Editing a nanobody against a Dabb family protein

The target is a Dabb family protein from an unclassified Aureispira, possibly a single domain of it: MGCKLEKMLRHIVLFKIFDPEHNIPKAMAFFYTLPEIEEVQHFSLQQDQDSILLYTEFESKAALKIYLEHDIHTEVKRNTERLIEEKKIFDF

The starting binder is a nanobody (VHH), numbered sequentially along its chain rather than by an antibody scheme: EVQLVESGGGLVQAGGSLRLSCVASGIDSFDGLLAWYRQPPGNERDWVATIWGSIRGYADSVKGRFTVSRDNAKNTLYLQMNSLEPEDTATYYCWDSRRDIWGQGTLVTVSS

The predicted pose of the binder on its target:
Amino acid sequence: MGCKLEKMLRHIVLFKIFDPEHNIPKAMAFFYTLPEIEEVQHFSLQQDQDSILLYTEFESKAALKIYLEHDIHTEVKRNTERLIEEKKIFDF
Amino acid sequence: EVQLVESGGGLVQAGGSLRLSCVASGIDSFDGLLAWYRQPPGNERDWVATIWGSIRGYADSVKGRFTVSRDNAKNTLYLQMNSLEPEDTATYYCWDSRRDIWGQGTLVTVSS
Repeated sequence: MGCKLEKMLRHIVLFKIFDPEHNIPKAMAFFYTLPEIEEVQHFSLQQDQDSILLYTEFESKAALKIYLEHDIHTEVKRNTERLIEEKKIFDF
Repeated sequence: EVQLVESGGGLVQAGGSLRLSCVASGIDSFDGLLAWYRQPPGNERDWVATIWGSIRGYADSVKGRFTVSRDNAKNTLYLQMNSLEPEDTATYYCWDSRRDIWGQGTLVTVSS
């Protein structure tokens, strides 16, 4: 064994969605474009009745910053922000 | 009046192929994020595929079997469905995110 295990930065967002039966499918369609951003090393979405959990992993804080500022991320945010009632962010 | 009309559904044997179309009328351009959803009998509407510019995304259950595409000149969104399985049986809907409109759906039935 010649290499260290790499530490990943986890960026997790819990979204509470207005009118969730109608709007969760719409938000999901946009969120599923986020893995096209090269810096995303792992991506998953989970949902319940009124919320979406967005799970992402990055190699570093610098990679996360590139993701957050990426044109795709900006366009996803612009197209979903009025669907979102509340969000909570967990970075570790 | 802006309308989306899906077509191309039908009865097909497992392993077969179908190509669905979604034609938009009453609009100048069919751009922005477009998506296919499906509603299996007695179940909720599930995301299948997205096209947004050069970006294409697929649900895990259809990856490698389904291909989304569009023809901007015809204002038409396509879903090529290959290697169909009975679990793909559903009514398929297209969604135009820019106008927040859905088509009425086209039924796909896959028999074993």

The site is helical. One stretch of the target, from H22 to E36, presents nonpolar P25, A29 and F30 alongside charged K26 and E36, while a second supplies I72, E75, V76 and N79. The nanobody meets this surface with all three CDRs and with framework residues Y37 and W47. Every structure and binding outcome here is computed, and nothing has been measured. Each mutant is built on, and compared with, the current lead, initially the starting binder.

Mutant 1. The edit is D100->I in CDR3, where the aspartate forms a salt bridge with target K26. With it in place, the binder is predicted to fall far short of the current lead. No reliable pose emerges. Isoleucine cannot pair with a charge, so losing the bridge is the likely cost.

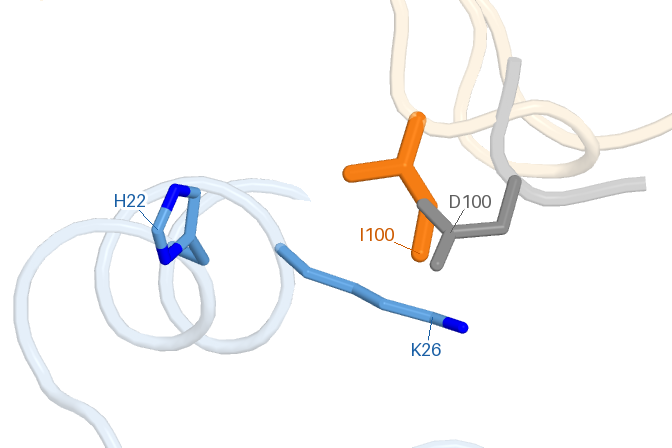
D100->I beside target H22 and K26, with the old side chain gray, the new one orange and target residues blue. These views use one predicted model apiece and draw its polar contacts as dashes; only those that persist from model to model count as bonds in the text.

Mutant 2. The edits are L33->V in CDR1, plus T50->K and I55->R in CDR2. L33 rests on target A29 and F30, T50 grazes A29 and T33, and I55 contacts T33, E36 and I72. The binder bearing them is expected to engage far less tightly than the current lead. Its placement is uncertain. Long, charged side chains may suit this partly nonpolar patch poorly, but no edit can be singled out.

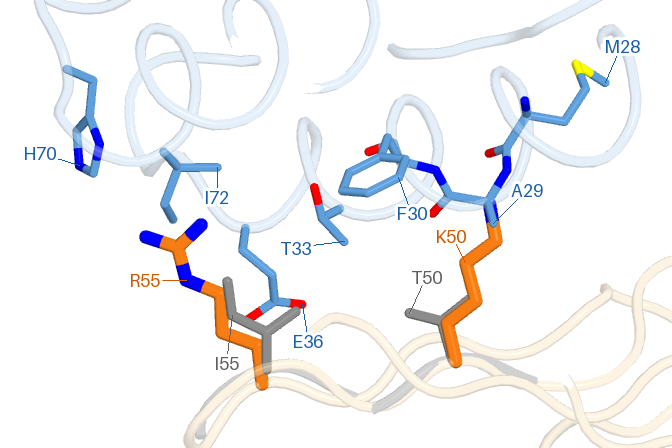
I55->R and T50->K, overlaid on the earlier pose near target A29, T33, E36 and I72.

Mutant 3. This combines R56->N in CDR2 with S97->V and D100->N in CDR3. R56 brushes target E36, S97 touches F30, and D100 pairs with K26. The variant is predicted to bind far worse. No dependable complex results. Asparagine keeps the shape of D100 without its charge, so the lost bridge is again a suspect, though the other edits may contribute.

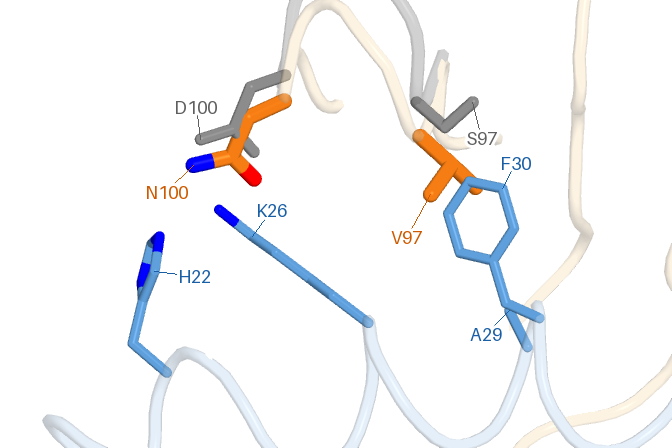
S97->V and D100->N, overlaid on the earlier pose near target H22, K26 and F30.

Mutant 4. G57->R adds a side chain at a CDR2 position with no steady target contact. The model points to improved binding, and this becomes the current lead. R57 hydrogen-bonds to the backbone of target Y32, lies against P35 and E36, and forms a salt bridge with E36. Arginine's reach and charge probably recruit surface that glycine leaves unused.

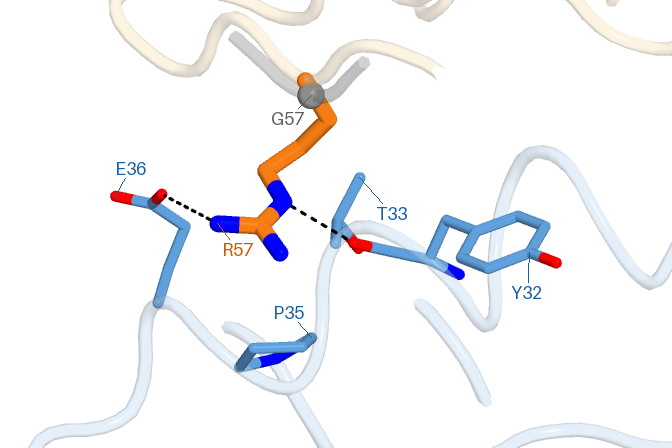
G57->R with target Y32, T33, P35 and E36.

Mutant 5. W52->Y changes the CDR2 tryptophan that spans target F30, T33, E75 and V76. The change is predicted to hurt binding. Tyrosine keeps T33 and E75, even hydrogen-bonding to the latter, but loses F30 and V76. The new bond apparently cannot replace the larger ring's nonpolar coverage.

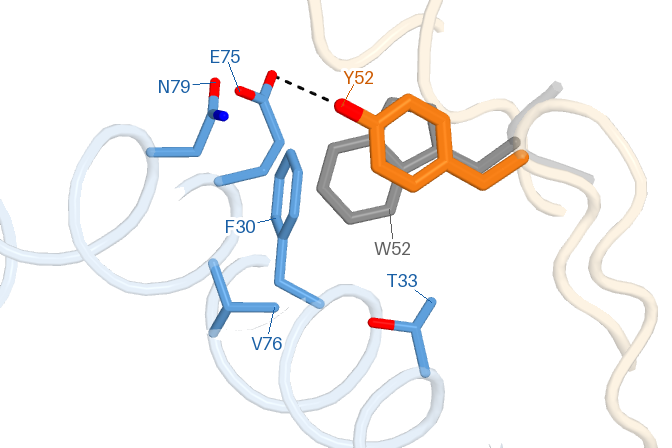
W52->Y with target F30, T33, E75 and V76.

Mutant 6. D100->I is now made alongside R57, with D100 still bridging to target K26. If the binder undergoes this edit, its complex is expected to form far less readily. This time I100 settles against target H22 and K26, and binder W95 picks up P25. These contacts seem insufficient to repay the lost charge pair.

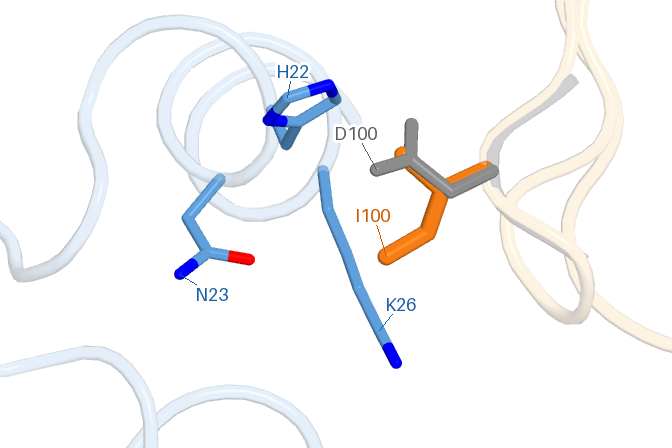
D100->I near target H22, N23 and K26, with the old binder overlaid on the new pose.

Mutant 7. The edits are L34->T in CDR1, plus W95->F and R98->D in CDR3. W95 covers target K26, A29 and F30, while the other two make no steady contact. With all three in place, the binder is predicted to outbind the current lead, and replaces it. F95 retains only K26, and T34 and D98 make no steady contact either. However, binder T50 now hydrogen-bonds to the backbone of target A29, and the backbone of binder S97 to K26. The smaller ring may let the loop reseat, but the credit belongs to the group.

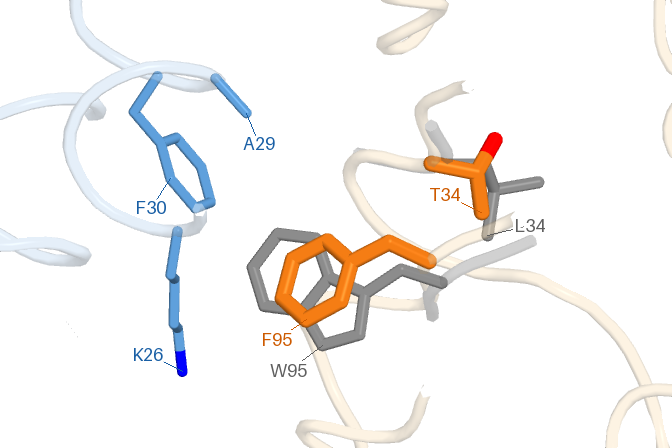
W95->F and L34->T, with target K26, A29 and F30.

Mutant 8. D100->I is made on this new background, where D100 only grazes target K26. The binder bearing it is modelled as engaging more tightly and becomes the current lead. I100 lies against target H22 and K26, binder F95 gains P25, and S97 presses on K26, although the T50 hydrogen bond disappears. Unlike in mutants 1 and 6, there is no salt bridge to sacrifice, which probably makes the added packing a net gain. An edit's value depends on its surroundings.

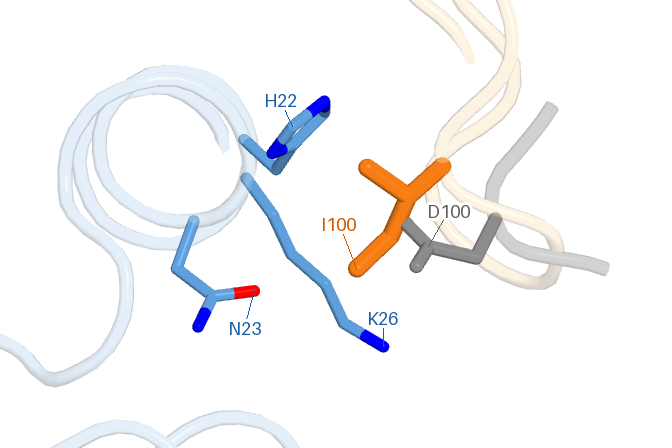
D100->I with target H22, N23 and K26.

Mutant 9. This combines R56->V, D98->A and I100->T. R56 and D98 have marginal contact with target E36 and K26 respectively, while I100 touches H22 and K26. The variant is predicted to bind worse. V56 still skims E36, A98 has no steady contact, T100 keeps only H22, and binder F95 loses P25. Thinner packing around CDR3 is a plausible cause, though the edits are not separated.

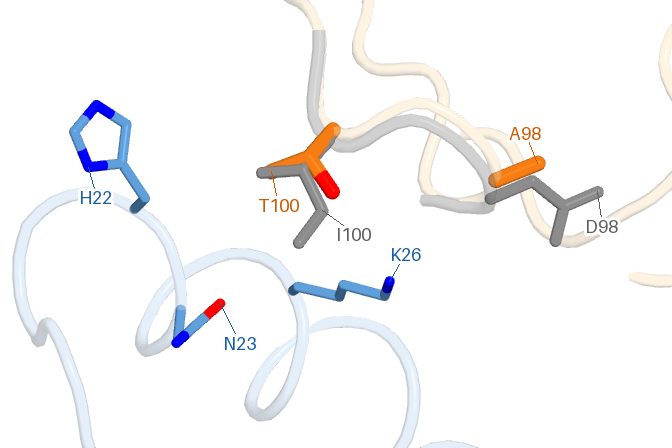
I100->T and D98->A near target H22, N23 and K26.

Mutant 10. L33->R replaces the leucine lying on target A29 and F30. The model reports severely impaired binding. The binder adopts a different pose, with R33 touching target I72 and forming a salt bridge to E36. The nonpolar patch probably accommodates a charge badly, and a new salt bridge is no guarantee of progress.

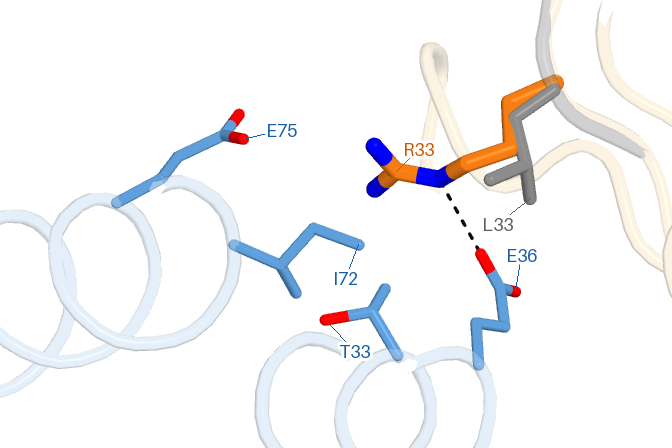
L33->R near target T33, E36, I72 and E75, with the old binder overlaid on the new pose.

Mutant 11. R57->W replaces the arginine that bonds to the target Y32 backbone, touches T33 and P35, and pairs with E36. The change is predicted to hurt binding badly. Tryptophan keeps the backbone hydrogen bond and sits against Y32 and P35, but gives up T33 and E36. This suggests that bulk cannot substitute for the charge pair.

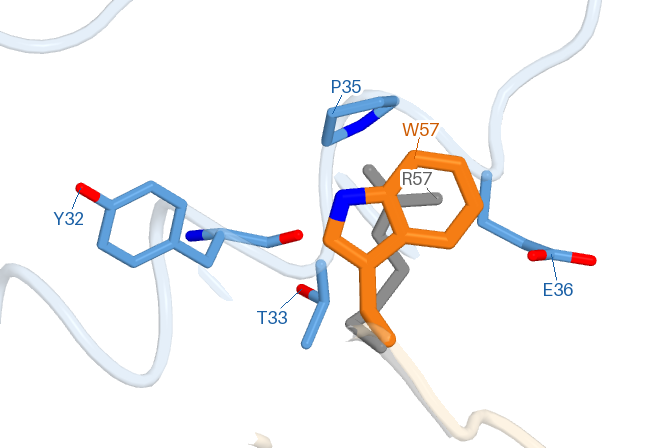
R57->W with target Y32, T33, P35 and E36.

Mutant 12. The edits are L33->G, R56->P and S97->K. L33 covers target A29 and F30, R56 brushes E36, and S97 lies against K26, bonding to it through its own backbone. With these edits, the complex is expected to form far less readily. The model finds no convincing pose. Any of them could be responsible: glycine removes packing, proline constrains the backbone, and lysine brings a like charge toward K26.

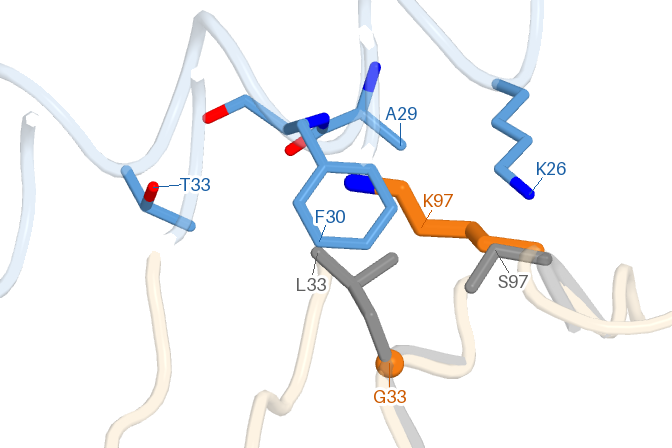
S97->K and L33->G, overlaid on the earlier pose near target K26, A29 and F30.

Mutant 13. S97->E alone changes the serine nestled against target K26. With it in place, the binder is predicted to underperform the current lead by a wide margin. No pose is trustworthy, although glutamate might seem a natural partner for lysine. Valine and lysine here also appear in poorly ranked mutants, so space may be the constraint.

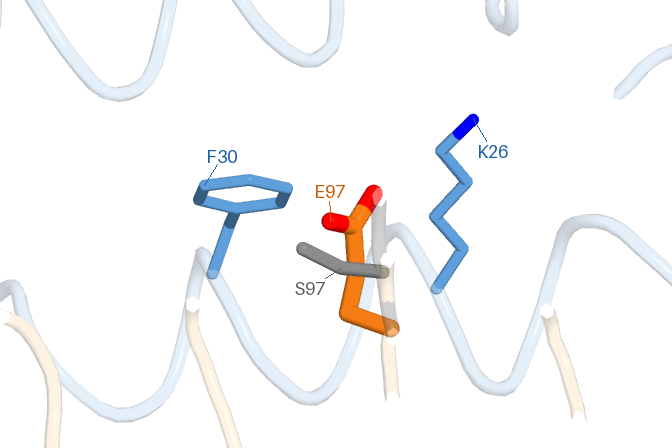
S97->E with target K26 and F30.

Mutant 14. F95->I replaces the ring resting on target P25 and K26. The binder bearing it is expected to engage less tightly. I95 keeps only P25, while binder S97 loses its packing on K26 and I100 loses H22. The T50 hydrogen bond to the target A29 backbone returns, apparently without compensating. The flat ring may help seat its CDR3 neighbours.

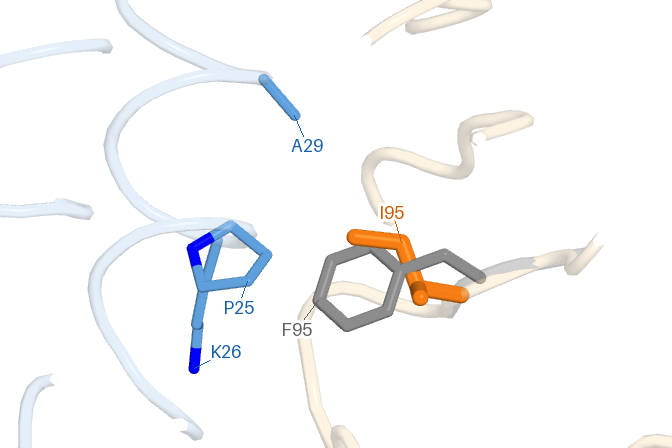
F95->I with target P25, K26 and A29.

Mutant 15. This combines L33->I, I55->A and R57->L. L33 contacts target A29 and F30, I55 contacts T33, E36 and I72, and R57 reaches Y32, T33, P35 and E36. The variant is predicted to bind far worse. It has no well-defined placement. Removing arginine's charge echoes mutant 11, but shortening I55 or reshaping L33 could matter too.

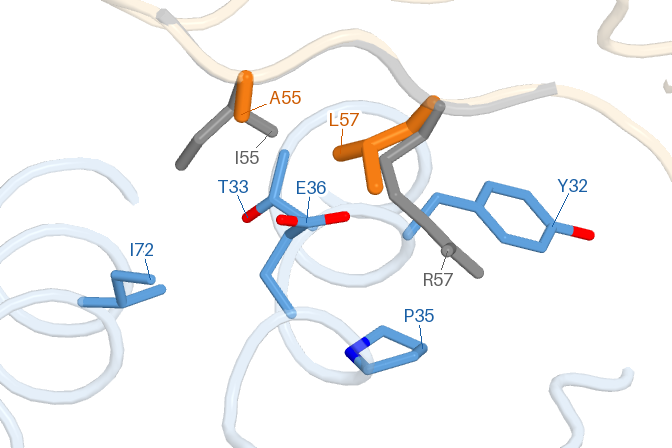
R57->L and I55->A, overlaid on the earlier pose near target Y32, P35, E36 and I72.

Mutant 16. F95->A trims the side chain on target P25 and K26 to a methyl group. The model indicates greatly impaired binding. No credible pose remains. The drop exceeds that with isoleucine, suggesting that this position needs substantial nonpolar bulk.

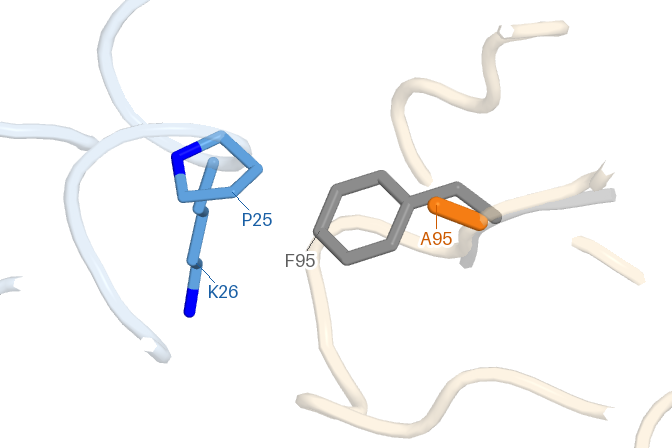
F95->A with target P25 and K26.

Mutant 17. W52->K replaces the ring spanning target F30, T33, E75 and V76. The change is predicted to hurt binding severely. K52 forms a salt bridge with E75 but abandons the rest. Binder R57 also loses T33 and its bond to the Y32 backbone, and S97 loses its bond to K26. As with tyrosine, a polar link seems a poor trade for broad packing.

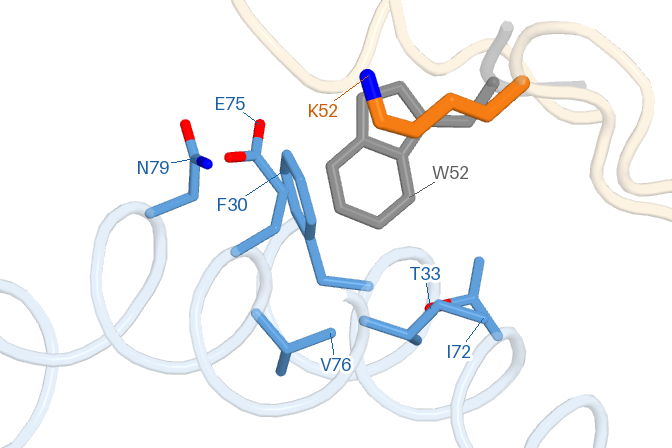
W52->K with target F30, T33, E75 and V76.

The best design overall is mutant 8, carrying L34->T, G57->R, W95->F, R98->D and D100->I. It has a confidently modelled interface and is predicted to bind far better than the starting binder: EVQLVESGGGLVQAGGSLRLSCVASGIDSFDGLTAWYRQPPGNERDWVATIWGSIRRYADSVKGRFTVSRDNAKNTLYLQMNSLEPEDTATYYCFDSDRIIWGQGTLVTVSS

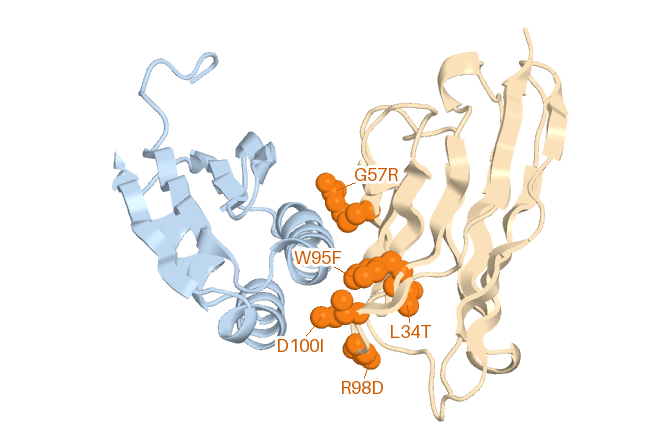
The final complex, with the target pale blue, the binder pale orange and side chains that differ from the start as orange spheres.

For this target, the predictions favor a nonpolar centre with a well-placed charge beside it. Binder L33 supplies an aliphatic side chain for target A29 and F30, and W52 a large aromatic ring reaching from F30 to V76. R57 provides a long, positive partner for target E36. In CDR3, the preference is for phenylalanine at 95 against target P25 and K26, and a small serine at 97. Position 100 favors aspartate while it bridges to K26, and isoleucine once that bridge is gone. Binder I55 and framework Y37, W47 and W102 complete the interface, though none is tested alone.

The predictions argue against putting positive charges at binder positions 33 or 52, shrinking W52 or F95, enlarging S97, or trading away the salt bridge between binder R57 and target E36.